# Designing a minibinder for an anti-sigma factor antagonist

The binder covers a largely helical face of an anti-sigma factor antagonist from Anaeromicrobium, where nonpolar and small polar side chains lie among lysines and flanking loops.

Target sequence: MSLDISYKNAGEEWIVYLSGEIDIYTANKFKETLHELSNQRIKDIKLECTNLTYMDSTGFGVLIGALKKLKAQNKNIIIENPGTNILKLLKITGLDKVFVIK

Starting binder, with 69 residues in three helices: MDIEDELIELFAELDEALSDPEEFEEKAERLAEFVAEEFAETEEGRREARAFRRQLRREARALEELLSQ

All structures and binding effects here are predictions from modelled interfaces, not measurements. Each round tests one binder substitution against the parent, the best design so far.

## Around target I92 and the Y54–T58 stretch

Round 1. What does E48V do in binder helix 3, where the glutamate rests against target I92?

Result: It ranks far lower. V48 still touches I92, but binder F39 loses target T93 and G94. Valine's poor helix propensity may contribute, though the contacts do not clearly explain so large a drop.

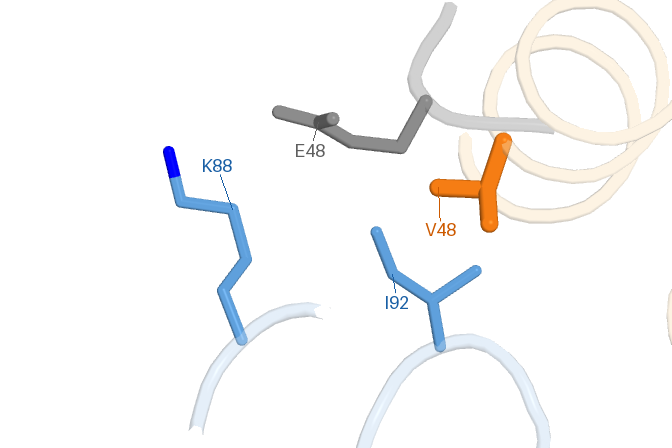
Binder E48V near target K88 and I92, with the old side chain gray, the new one orange and target residues blue. Each close-up shows one of several predicted models, with close polar atoms joined by dashes; the text counts only contacts that most of the models share.

Round 2. L18, in binder helix 1, packs against target T58. How does L18A fare?

Result: The substitution is predicted to be neutral, and the parent stays. A18 makes no steady target contact, suggesting that this leucine contributes little.

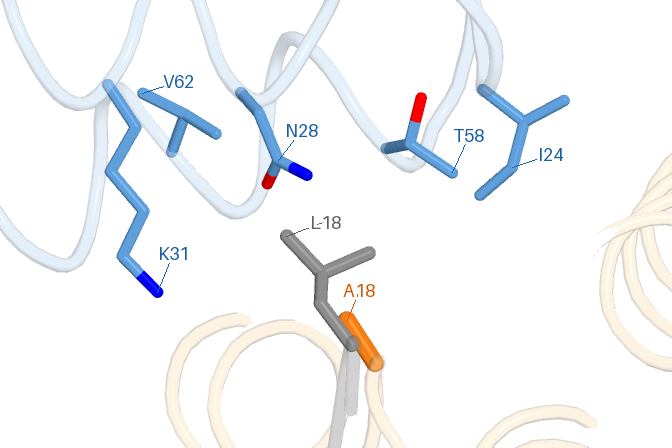
Binder L18A with target I24, K31, T58 and V62.

Round 3. Binder E59, in helix 3, lies against the like-charged target D56 and hydrogen-bonds to S57 and the S57–T58 backbone. What follows from E59K?

Result: It is predicted to destabilize the complex greatly. K59 gains a salt bridge with D56 and a hydrogen bond to target Y54, but loses the bonds to S57 and T58. Backbone NH groups at a helix's start welcome a carboxylate, which probably outweighs the nearby repulsion.

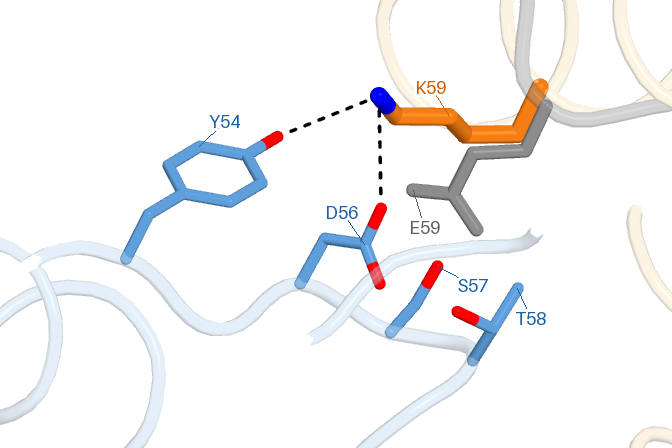
Binder E59K with target Y54, D56, S57 and T58.

Round 4. What happens with L14A in binder helix 1, where the leucine touches target S57?

Result: The variant underperforms in silico. A14 has no steady target contact, and binder L18 and F24 both lose target T58. L14 may therefore support the surrounding packing.

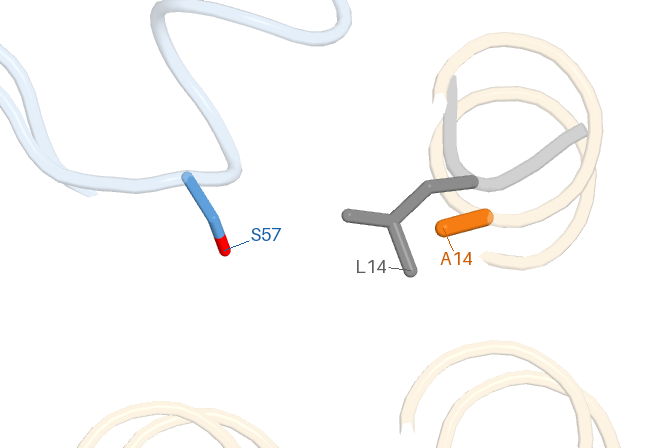
Binder L14A beside target S57.

Round 5. L56, in binder helix 3, only grazes target S57. Does L56I matter?

Result: The ranking hardly moves, so leucine stays. I56 packs against S57, apparently to little advantage.

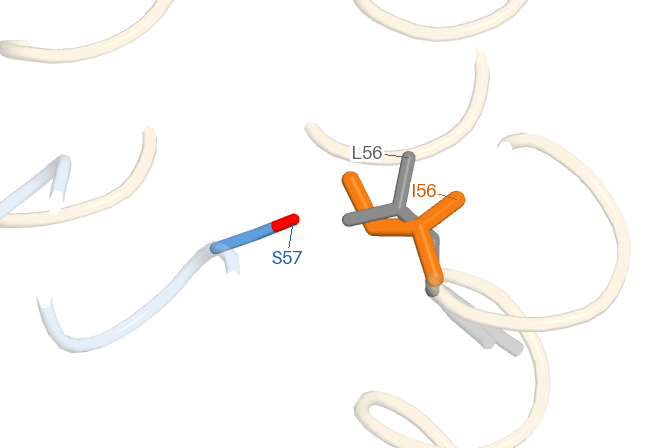
Binder L56I beside target S57.

## The central patch and its borders

Round 6. L7, in binder helix 1, lies on target T93 and G94. What is the effect of L7F?

Result: It is predicted to be deleterious. F7 keeps both contacts, while binder F39 loses its own with the same residues. The larger ring may crowd this corner.

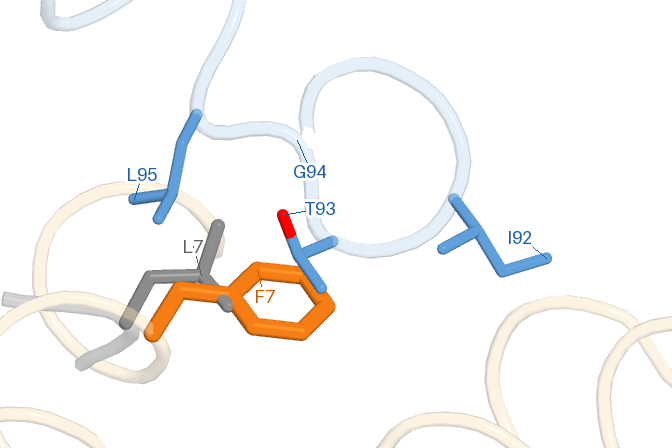
Binder L7F with target I92, T93, G94 and L95.

Round 7. Binder A62, in helix 3, just brushes target I24 and Y25. How does A62M compare?

Result: It ranks level with the parent and is not kept. M62 packs against both residues, but its flexibility may offset the added contact.

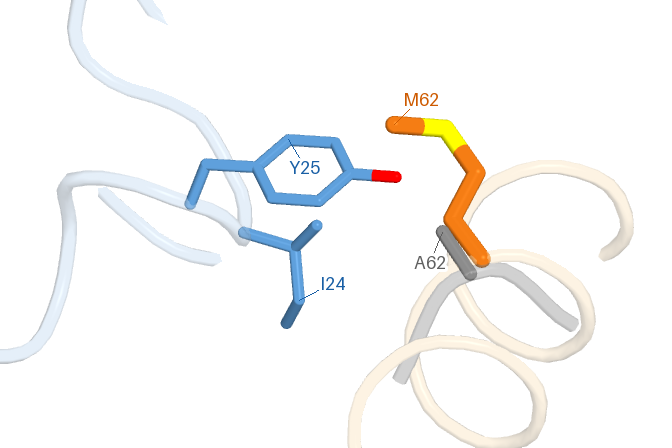
Binder A62M with target I24 and Y25.

Round 8. F11, in binder helix 1, nestles among target S57, F60, G61, I64, T93 and L95. What does F11K do?

Result: It underperforms severely in silico. The model cannot place this binder with confidence. Replacing a ring with a charged side chain in a mostly nonpolar pocket is the likely cause.

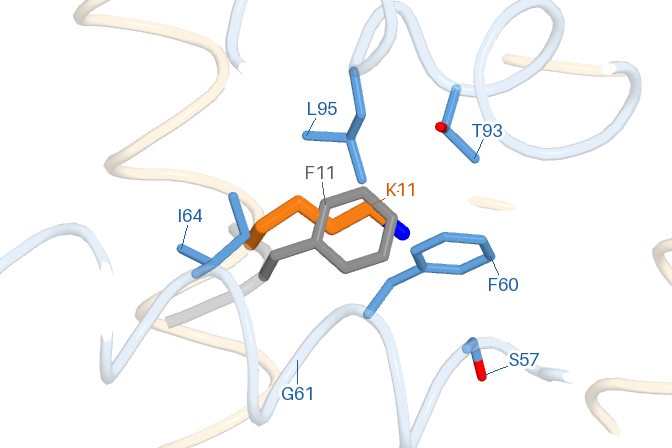
Binder F11K with target S57, F60, G61, I64, T93 and L95.

Round 9. L66, near the end of binder helix 3, touches target Y25. What comes of L66Y?

Result: It outperforms the parent in silico and is carried forward. Y66 packs against both I24 and Y25, so a broad ring probably covers this loop better than leucine.

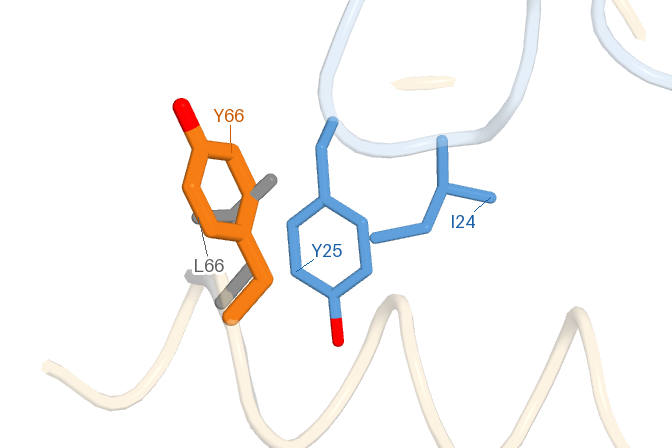
Binder L66Y with target I24 and Y25.

Round 10. I8, in binder helix 1, meets target I64, K68 and V98. How does I8W rank?

Result: It falls far below the parent. W8 also reaches target L67 and K71, and binder E48 picks up target K88, but the salt bridge from binder E9 to K68 disappears. The bulky indole may force the interface to shift.

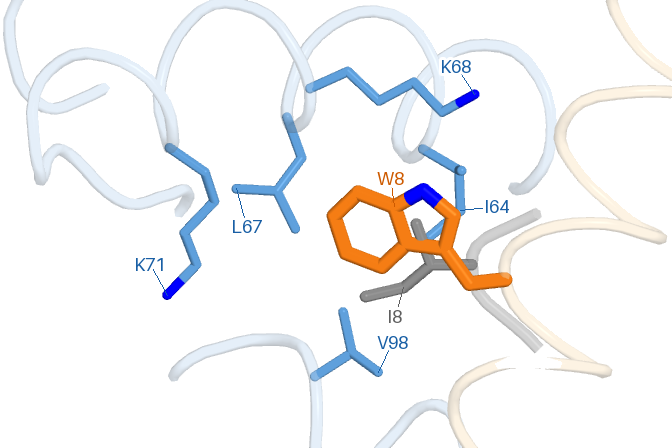
Binder I8W with target I64, L67, K68, K71 and V98.

Round 11. What about L56Q, at the binder leucine that skims target S57?

Result: The predicted effect is neutral, and the parent is retained. Q56 hydrogen-bonds to S57 as binder E59 loses its side-chain-directed bond there, and binder V35 gains contact with target T93. The exchange may simply balance out.

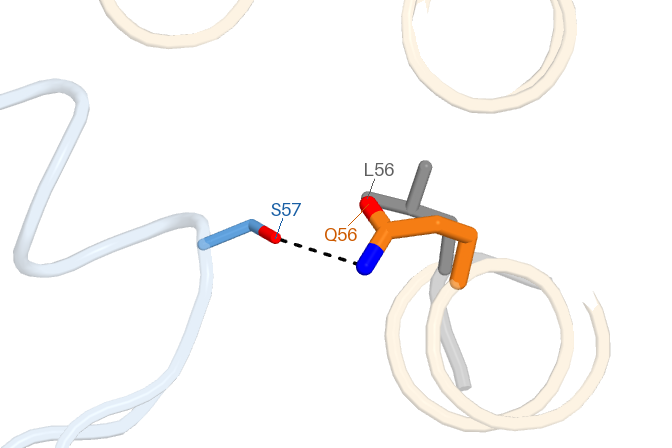
Binder L56Q beside target S57.

Round 12. Binder F11 fills the pocket lined by target S57, F60, G61, I64, T93 and L95. What does F11Y change?

Result: The variant ranks about the same, and phenylalanine stays. Y11 keeps all those contacts except T93, while binder E59 loses a hydrogen bond to S57. Taken with F11K, this suggests that the ring matters and a hydroxyl is tolerated.

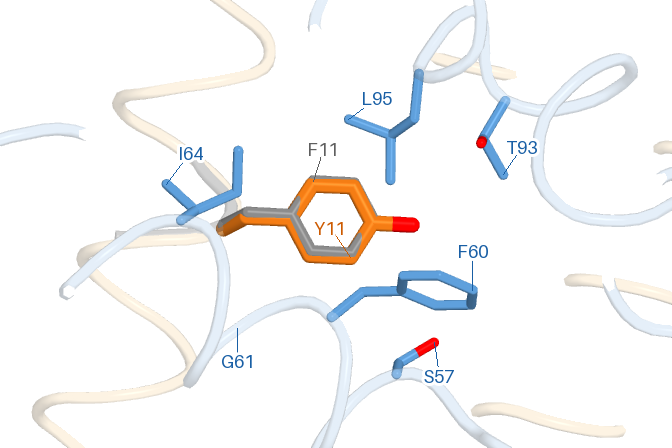
Binder F11Y with target S57, F60, G61, I64, T93 and L95.

Round 13. How does I8F fare, replacing the binder isoleucine against target I64, K68 and V98?

Result: It ranks lower. F8 reaches target L67 and K71 but gives up V98, and binder E48 gains a salt bridge with target K88. Both aromatics tried here seem too bulky, the larger one more so.

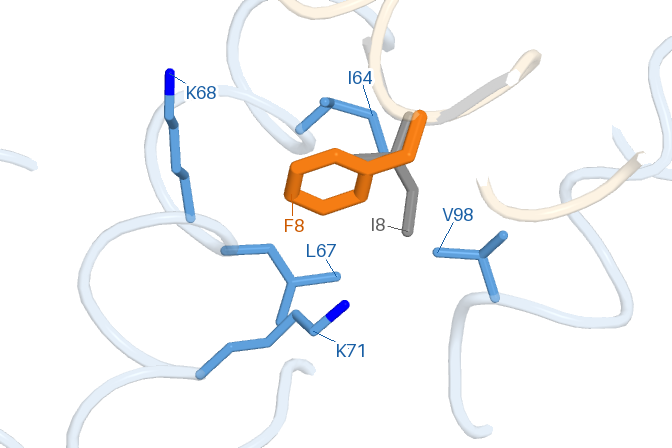
Binder I8F with target I64, L67, K68, K71 and V98.

## Near target K31 and the I92–G94 turn

Round 14. D15, in binder helix 1, forms a salt bridge with target K31 and touches G61 and V62. What follows from D15L?

Result: It is predicted to destabilize the complex. L15 keeps the packing but loses the salt bridge. A nonpolar side chain may be poorly suited to lie beside the lysine.

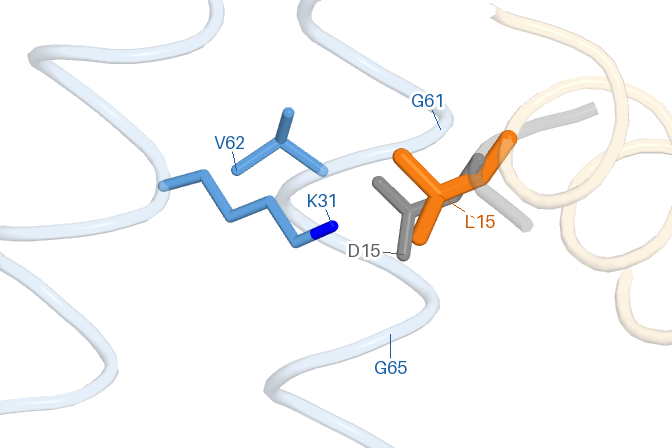
Binder D15L with target K31, G61, V62 and G65.

Round 15. F39, in binder helix 2, rests on target T93 and G94. What does F39N do?

Result: It is predicted to be beneficial and becomes the parent, retaining Y66. N39 touches target I92 and hydrogen-bonds to its backbone. Binder L7 gains target L95, and binder V35 gains I92 and T93. The smaller amide probably satisfies an exposed backbone group while letting its neighbors settle closer.

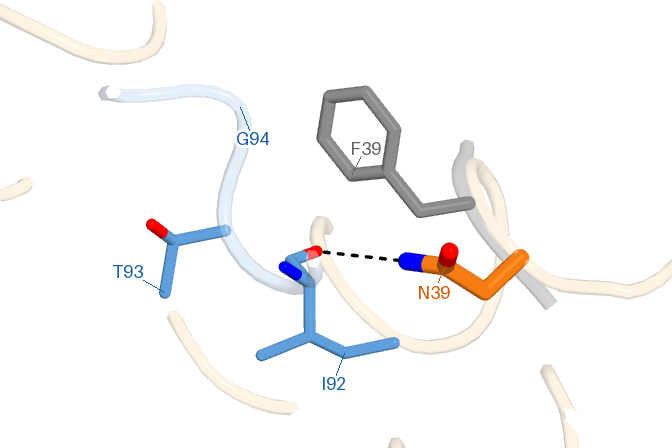
Binder F39N with target I92, T93 and G94.

Round 16. Binder D15 now pairs with target K31 and touches G61. How does D15N compare?

Result: It performs on a par with the parent in silico, so aspartate stays. N15 keeps G61 without the salt bridge. Alongside D15L, this suggests that a small polar side chain matters more than charge.

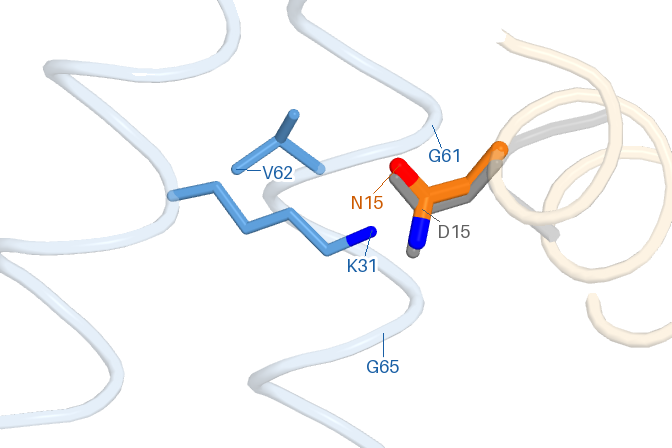
Binder D15N with target K31, G61, V62 and G65.

## The whole interface

The best design carries L66Y and F39N. It ranks far higher than the starting binder, and its interface is predicted with confidence.

Final sequence: MDIEDELIELFAELDEALSDPEEFEEKAERLAEFVAEENAETEEGRREARAFRRQLRREARALEEYLSQ

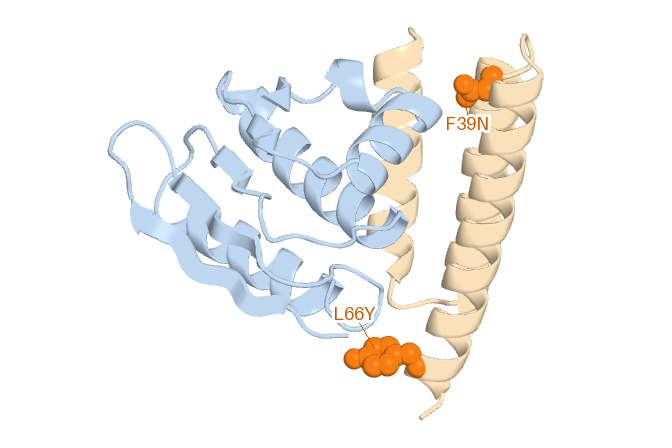
The final complex, with the target pale blue, the binder pale orange and the substituted side chains N39 and Y66 as orange spheres.

## What this target wants

The predictions favor an aromatic ring at binder position 11, in the pocket around target F60, I64 and L95, supported by aliphatic L7, I8 and L14. They also favor binder E59 against the target's S57–T58 backbone, Y66 over target I24 and Y25, and N39 at the target's I92 backbone. Position 15 appears to need a small polar residue, and glutamate is preferred to valine at 48.

The substitutions tried at binder positions 18, 56 and 62 make little predicted difference. The models argue against lysine at 11 or 59, aromatic bulk at 7 or 8, alanine at 14 and leucine at 15, even where such a change adds contacts or a salt bridge.